# A minibinder against an Anabaena AMP-binding enzyme C-terminal domain

An aspartate on a target strand lies where a tyrosine and arginines from the starting binder converge. It belongs to an AMP-binding enzyme C-terminal domain-containing protein from an unclassified Anabaena, and the sequence used may be a single domain of that protein. All structures and outcomes here are computed rather than measured, so real binding may differ.

Target: MQLDHHSQVLVTSLNQSFAYQEIEVAIRSSLTVDDCVVIERQTEQGKPELVAYIVPSGLFAPEQLLSHLQTILPRELMPTVFVPISTIPLTDAI

Starting 83-residue minibinder: SSYIFYNRIVRAGGREAVLNVSIYTRRRDGEVRSSQRVLFPEGNPNLPRFYFRLRTDLSDEELEREARRIADEIAARYGLEIV

Co-folded model of the target and the binder:
Amino acid sequence: MQLDHHSQVLVTSLNQSFAYQEIEVAIRSSLTVDDCVVIERQTEQGKPELVAYIVPSGLFAPEQLLSHLQTILPRELMPTVFVPISTIPLTDAI
Amino acid sequence: SSYIFYNRIVRAGGREAVLNVSIYTRRRDGEVRSSQRVLFPEGNPNLPRFYFRLRTDLSDEELEREARRIADEIAARYGLEIV
Repeated sequence: MQLDHHSQVLVTSLNQSFAYQEIEVAIRSSLTVDDCVVIERQTEQGKPELVAYIVPSGLFAPEQLLSHLQTILPRELMPTVFVPISTIPLTDAI
Repeated sequence: SSYIFYNRIVRAGGREAVLNVSIYTRRRDGEVRSSQRVLFPEGNPNLPRFYFRLRTDLSDEELEREARRIADEIAARYGLEIV
């Protein structure tokens, strides 16, 4: 992984927001997941909540995924909602 | 299954943010993809995310150069000022 000094300073000050890309890496390390995207939403109380949209490798297995993630993610970074989806489509050319 | 992260500091409408390019390999079929997003300090409103397929025969060094190229191209195309 390559980071310059300006990126490191900004990432440090943005810690909560930027850690979410590491959550996607952790999710993709599960054998039950082909692909994923993590988004932040707010609860009714205004607190951030993490939703993981999962492309399952086979049957949707959120309990197995949660068990896997609990061994590698800090509790603060654990998604609270897992939603199965069929695919993440490619973007048209830029 | 390697991941490469490349971050650029950008300005979008006078606010500083990070343009992130992440490159990963899908487990099932080995497809290499890049995922791009802009990360703001106060949170990430529903901004567009971009997903592109990359060649599967690139070395890690070539993938890092590709990430830099993609970040520069996105910044230029969408008027993000590189700091």

Each trial mutates the best design so far, called the incumbent.

## The binder's sheet and the target's Asp35

Trial 1 makes S2R+R8V, and the modelled interface improves. Neither first-strand position holds a steady target contact before or after, so direct contacts do not explain the gain. The pose shifts, moving binder Phe5 from the target's Val25 toward Ser17 and Phe18. Both mutations are carried forward.

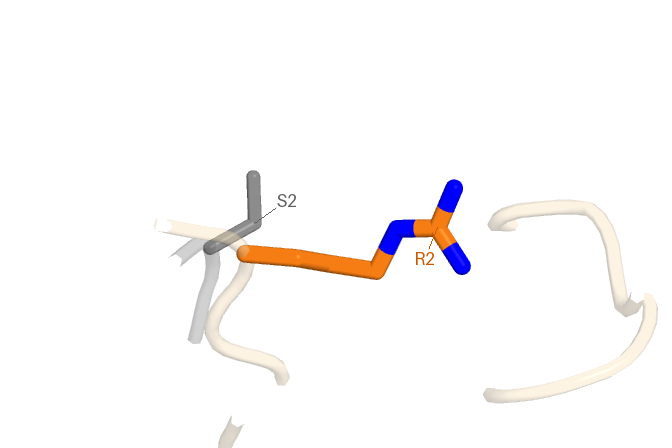
S2R is shown with the old side chain gray and the new one orange; target residues, blue in other close-ups, are too distant to draw. Each close-up shows one of several predicted models, with close polar atoms joined by dashes; a bond that most other predictions lack is treated as absent in the text.

Trial 2, Y24F+Y51H, is predicted to diminish binding sharply. On the second strand, binder Tyr24 lies against target Arg28 and hydrogen bonds to Asp35. On the fourth, binder Tyr51 covers target Ile88 and Leu90 and pairs its backbone with Thr91. The variant cannot be placed reliably; the missing hydroxyl or the smaller, more polar histidine could be responsible.

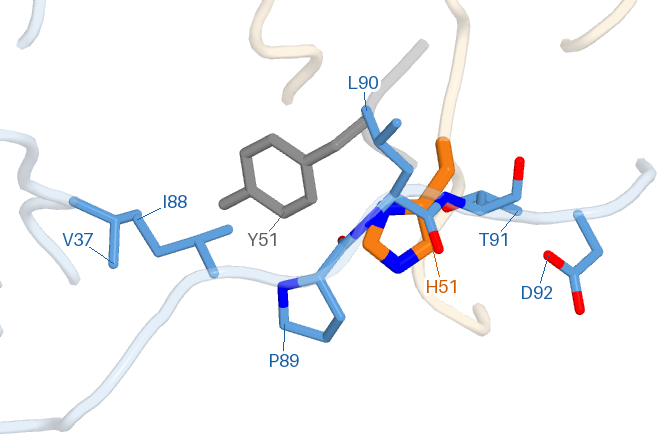
Y51H is overlaid on the earlier pose near target Ile88, Leu90 and Thr91.

With R26Q+R33G in trial 3, the modelled interaction gets far weaker. Binder Arg26 rests against target Asp35, while binder Arg33, on the third strand, forms a salt bridge with that aspartate, bonds to the target's Ile88 backbone and touches Leu90. No dependable pose emerges. Glycine may loosen the strand, but the mutations' effects cannot be separated.

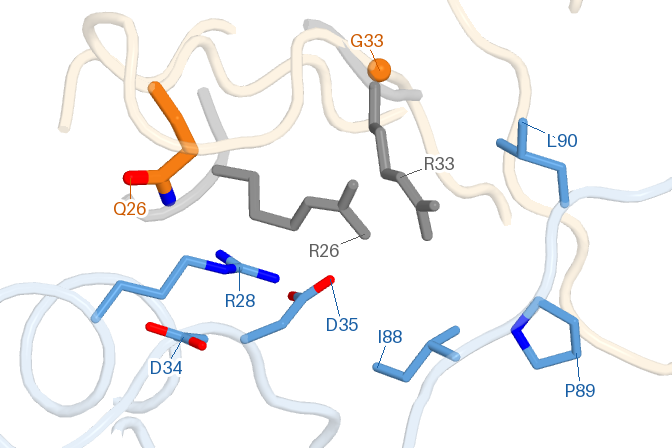
R26Q+R33G is overlaid on the earlier pose near target Asp35, Ile88 and Leu90.

Trial 4 makes R33M alone, which is expected to enhance affinity greatly. Methionine gives up the arginine's polar contacts and only grazes target Leu90. Elsewhere, binder Tyr51 gains a hydrogen bond to target Asp35, binder Tyr24 gains one to target Arg28, and binder Phe52 reaches target Ala93. Methionine plausibly frees the aspartate for the tyrosine while suiting a strand better than glycine does. R33M joins the incumbent.

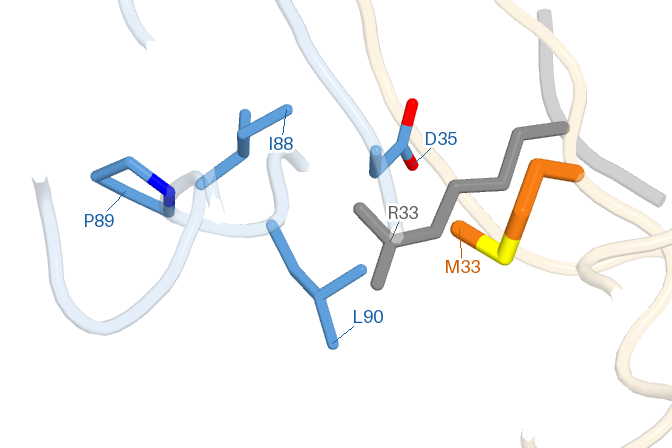
R33M is shown with target Asp35, Ile88, Pro89 and Leu90.

## The target's tail and helix

Trial 5, F52W, underperforms in silico. On the binder's fourth strand, Phe52 lies against Ala93 and Ile94 of the target's tail. Tryptophan keeps only Ile94, and binder Ile70 loses touch with that residue, suggesting that the larger ring fits this hydrophobic cluster less well.

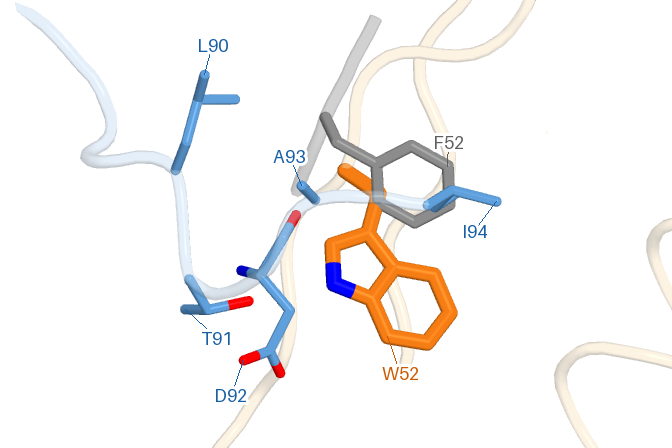
F52W is shown beside target residues Leu90 through Ile94.

In trial 6, N20T leaves predicted binding about the same. Like asparagine, threonine on the second strand touches Gln21 of the target helix, and it adds a hydrogen bond to target Ser17. An extra polar bond may barely repay the cost of displacing water. The incumbent keeps Asn20.

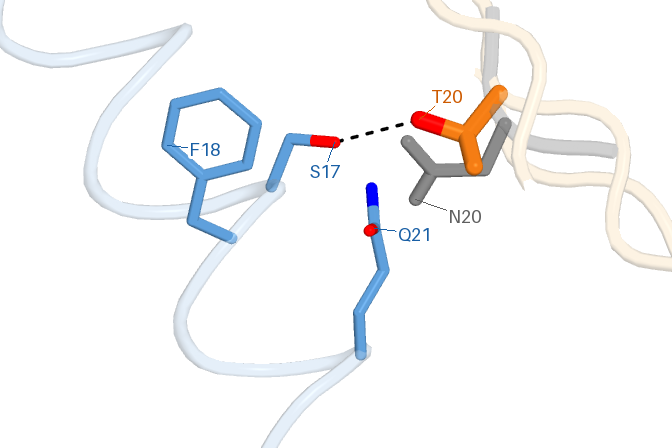
N20T is shown with target Ser17, Phe18 and Gln21.

Trial 7, F5L, performs on a par with the incumbent in silico. Either side chain reaches from the first strand to target Gln21 and Val25, so an aromatic ring seems unnecessary, though Phe5 stays. The hydrogen bond from binder Tyr24 to target Arg28 disappears here, as in trial 6, without evident cost.

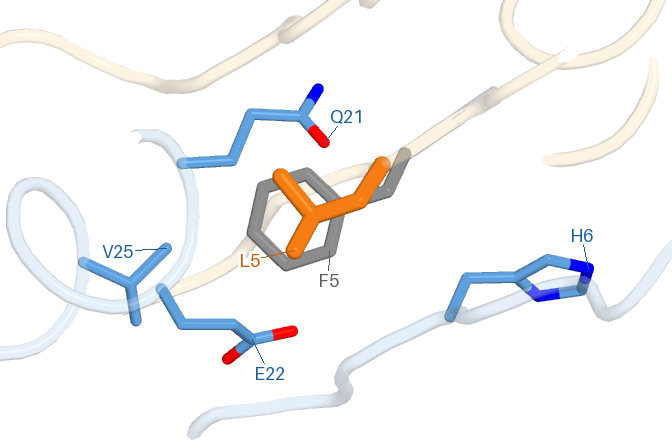
F5L is shown near target Gln21 and Val25, with the old binder overlaid on the new pose.

Trial 8 brings F52Q+I70T, and the modelled interface deteriorates badly. Binder Gln52 still touches target Ile94 and hydrogen bonds to Thr91 and the Asp92 backbone, but lacks phenylalanine's contact with Ala93. On the binder's helix, Thr70 scarcely reaches target Ile94, where isoleucine sat against it. The new polar bonds apparently cannot replace the hydrophobic packing that the pair gives up.

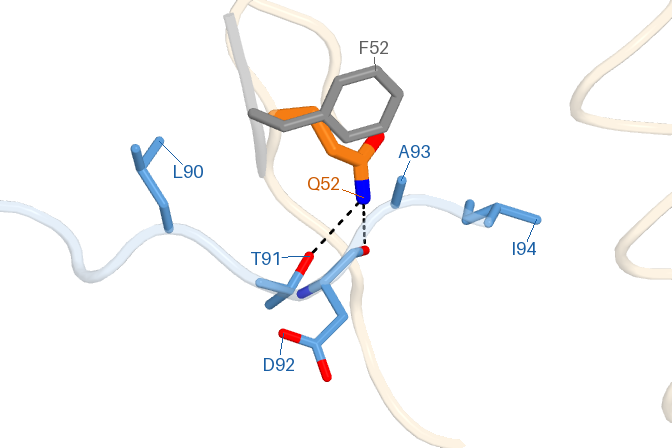
F52Q is shown with target Thr91, Asp92, Ala93 and Ile94.

R37W, in trial 9, is expected to reduce affinity substantially. From the third strand, binder Arg37 lies along target Tyr20, forms a salt bridge with Glu24 and hydrogen bonds to the Val38 backbone. Tryptophan touches target Tyr20, Gln21 and Val38 but makes neither polar link. Binder Arg49 takes over those links without rescuing the design, which suggests that it matters where they come from.

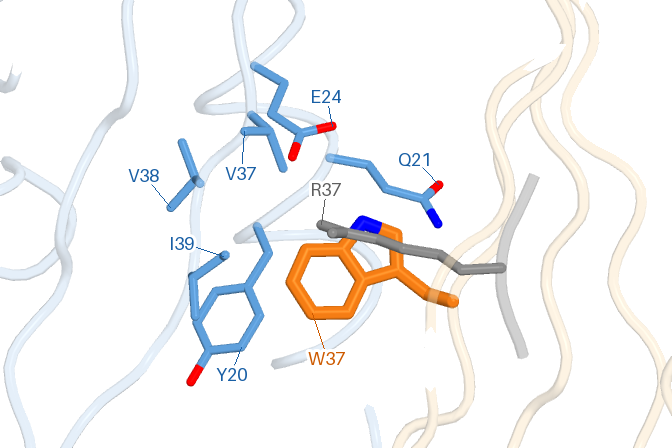
R37W is shown with target Tyr20, Gln21, Glu24 and Val38.

Trial 10, L39F+F52R, underperforms severely in silico. The incumbent's third-strand Leu39 meets target Ser17 and Tyr20, and its Phe52 meets the target's nonpolar tip. The variant has no trustworthy pose. Crowding at the helix and charge at the tail are both plausible causes.

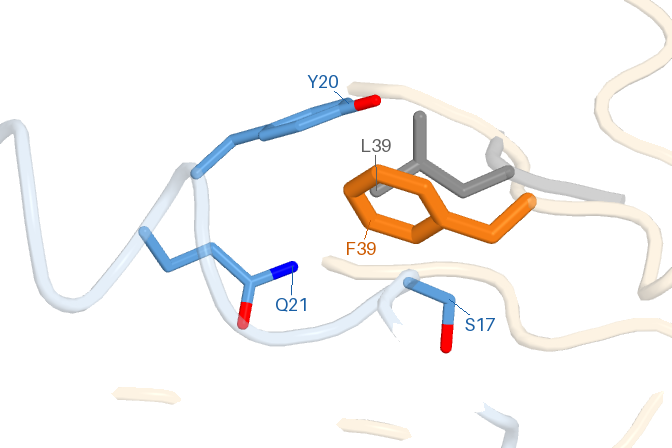
L39F is shown with target Ser17, Tyr20 and Gln21.

In trial 11, V21L+R37K is predicted to diminish binding greatly. Binder Val21, on the second strand, bonds to target Gln21 through its backbone, which leucine could also do in principle. Lysine keeps the charge of binder Arg37 but lacks the branched head that can bridge target Glu24 and Val38. With paired mutations and an uncertain pose, that explanation is tentative.

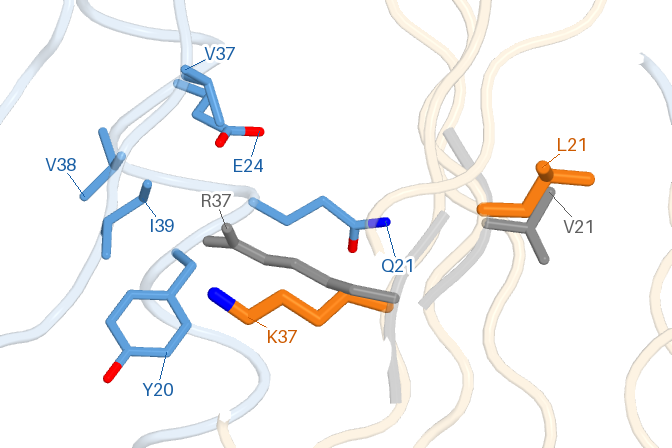
V21L+R37K is overlaid on the earlier pose near target Gln21, Glu24 and Val38.

## The binder's strands and connecting loops

Trial 12 makes I9V+Y24E, and the modelled interaction gets much weaker. Binder Ile9, on the first strand, only brushes target Leu14, whereas binder Tyr24 both touches and hydrogen bonds to target Arg28 and Asp35. Glutamate would put a negative charge beside that aspartate. Repulsion is plausible, although the variant has no reliable pose and neither mutation is isolated.

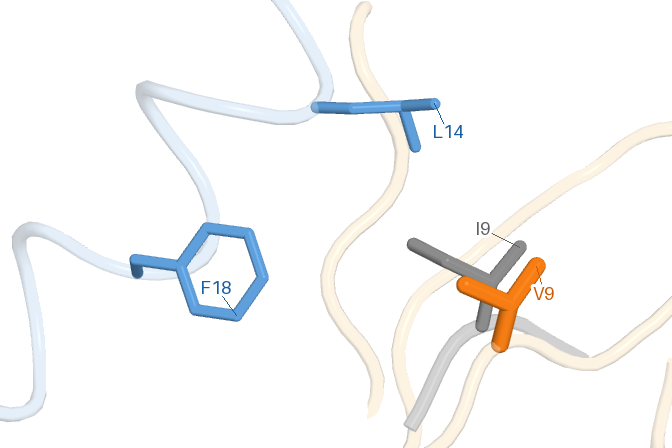
I9V is overlaid on the earlier pose near target Leu14 and Phe18.

Trial 13, L39V+R49I, is predicted to boost binding. Binder Val39 preserves leucine's contacts with target Ser17 and Tyr20. In a binder loop, Arg49 only skims target Val37, Ile39 and Thr91, while its replacement settles against Ile39. This hydrophobic contact may help, as may valine's preference for strands. Both mutations enter the incumbent.

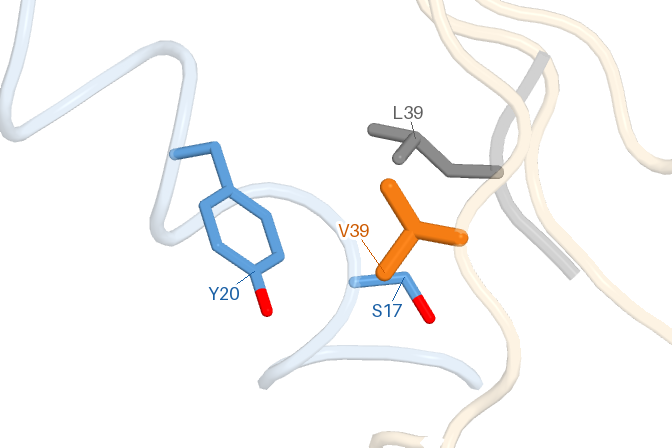
L39V is shown with target Ser17 and Tyr20.

With I4Q+P41F in trial 14, the modelled interface deteriorates sharply. Binder Ile4, on the first strand, touches target Gln2, and binder Pro41, in a loop, touches target Leu14. The variant cannot be positioned with confidence. Losing either a strand-favoring residue or a loop-stiffening proline might disturb the binder's shape.

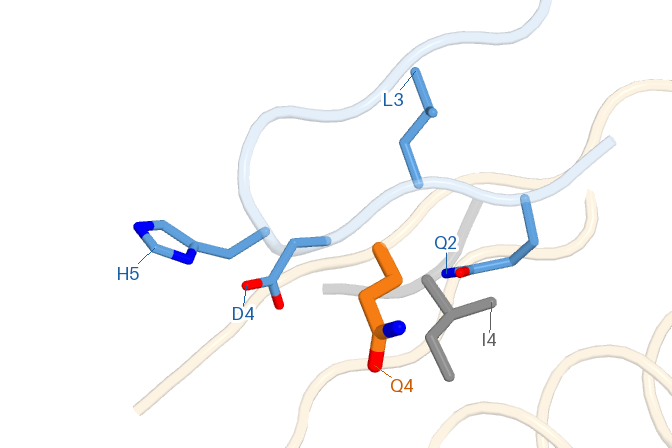
I4Q is overlaid on the earlier pose beside target Gln2 through His5.

Trial 15, Y3K+F52V, is expected to reduce affinity. On the first strand, binder Tyr3 spans target Val25 and Arg28; lysine keeps only Val25 and brings like charge near the arginine. Binder Val52 retains target Ile94 but trades Ala93 for Thr91. The loss of either aromatic surface could account for the decline.

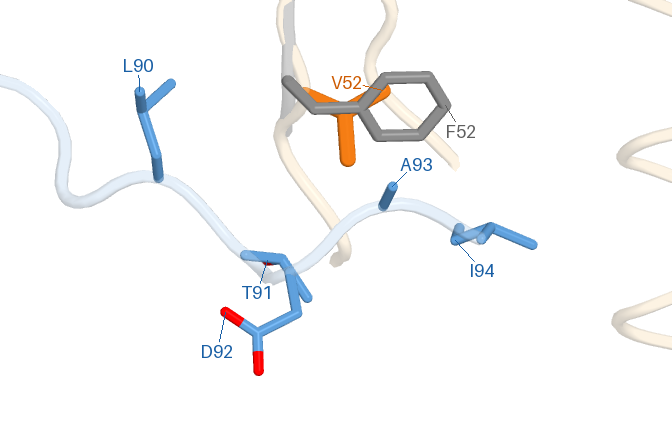
F52V is shown with target Thr91, Ala93 and Ile94.

In trial 16, R28H leaves the modelled interaction essentially unchanged. Histidine in this binder loop rests against target Asp34 as arginine does, while binder Arg26 gains a salt bridge to target Asp35. A full positive charge seems optional at the mutated position, but the mutation is not retained.

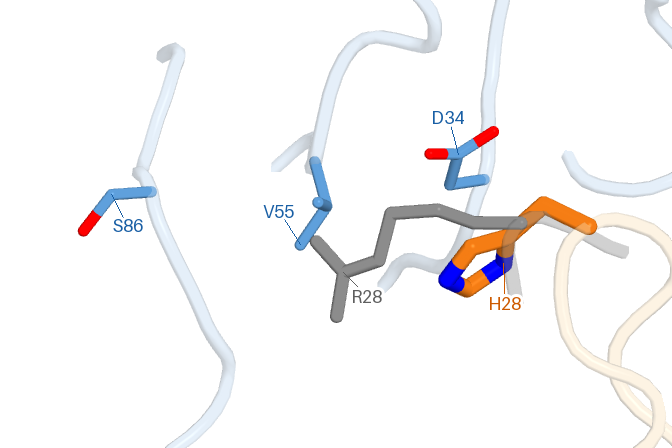
R28H is shown with target Asp34, Val55 and Ser86.

Trial 17, R53W, underperforms by a wide margin in silico. Binder Arg53, on the fourth strand, makes only glancing contact with target Leu90, yet the tryptophan variant has no credible pose. So slight a contact does not explain the loss.

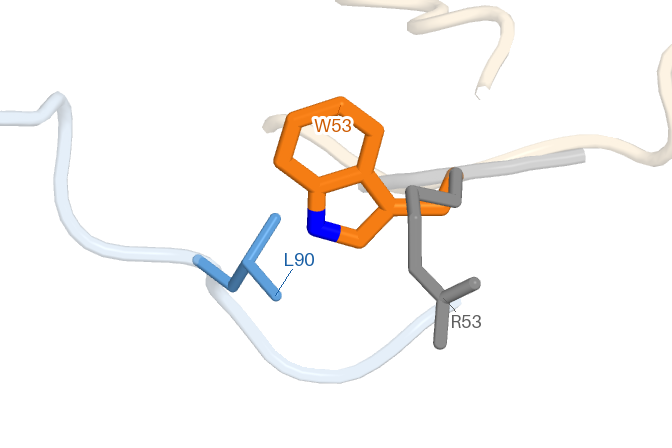
R53W is overlaid on the earlier pose beside target Leu90.

## The whole interface

The best design overall comes from trial 13 and carries S2R+R8V+R33M+L39V+R49I. It far outperforms the starting design in silico, and its interface is predicted with confidence.

Final design: SRYIFYNVIVRAGGREAVLNVSIYTRRRDGEVMSSQRVVFPEGNPNLPIFYFRLRTDLSDEELEREARRIADEIAARYGLEIV

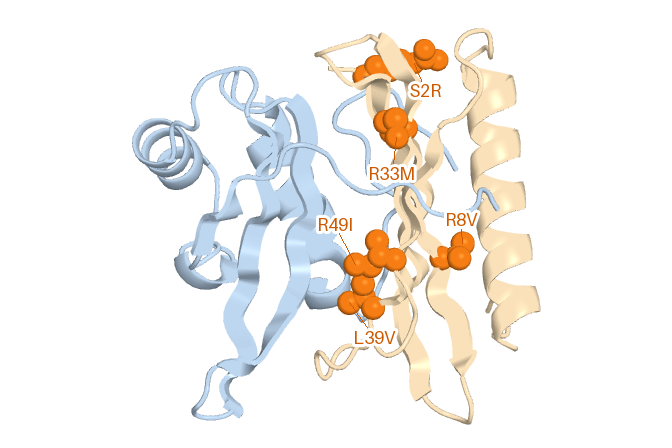
The final complex shows the target in pale blue and the binder in pale orange, with side chains that differ from the start as orange spheres.

The predictions favor a binder with specific polar contacts in the middle of the site and hydrophobic packing around them. Binder Tyr24 and Tyr51 offer hydroxyls to target Asp35, with uncharged methionine preferred to arginine at nearby binder position 33. Binder Arg37 links target Glu24 and the Val38 backbone. Binder Phe52, Ile70 and Ile74 gather around target Ile94, while binder Val39 and Ile49, favored as a pair, cover target Tyr20 and Ile39.

Binder positions 5, 20 and 28 tolerate the substitutions tried. The predictions disfavor tryptophan at binder positions 37, 52 and 53. Less conclusively, because the evidence comes from paired mutations, they also disfavor replacing the central tyrosines, putting glycine at binder position 33, or making the pocket around target Ile94 polar.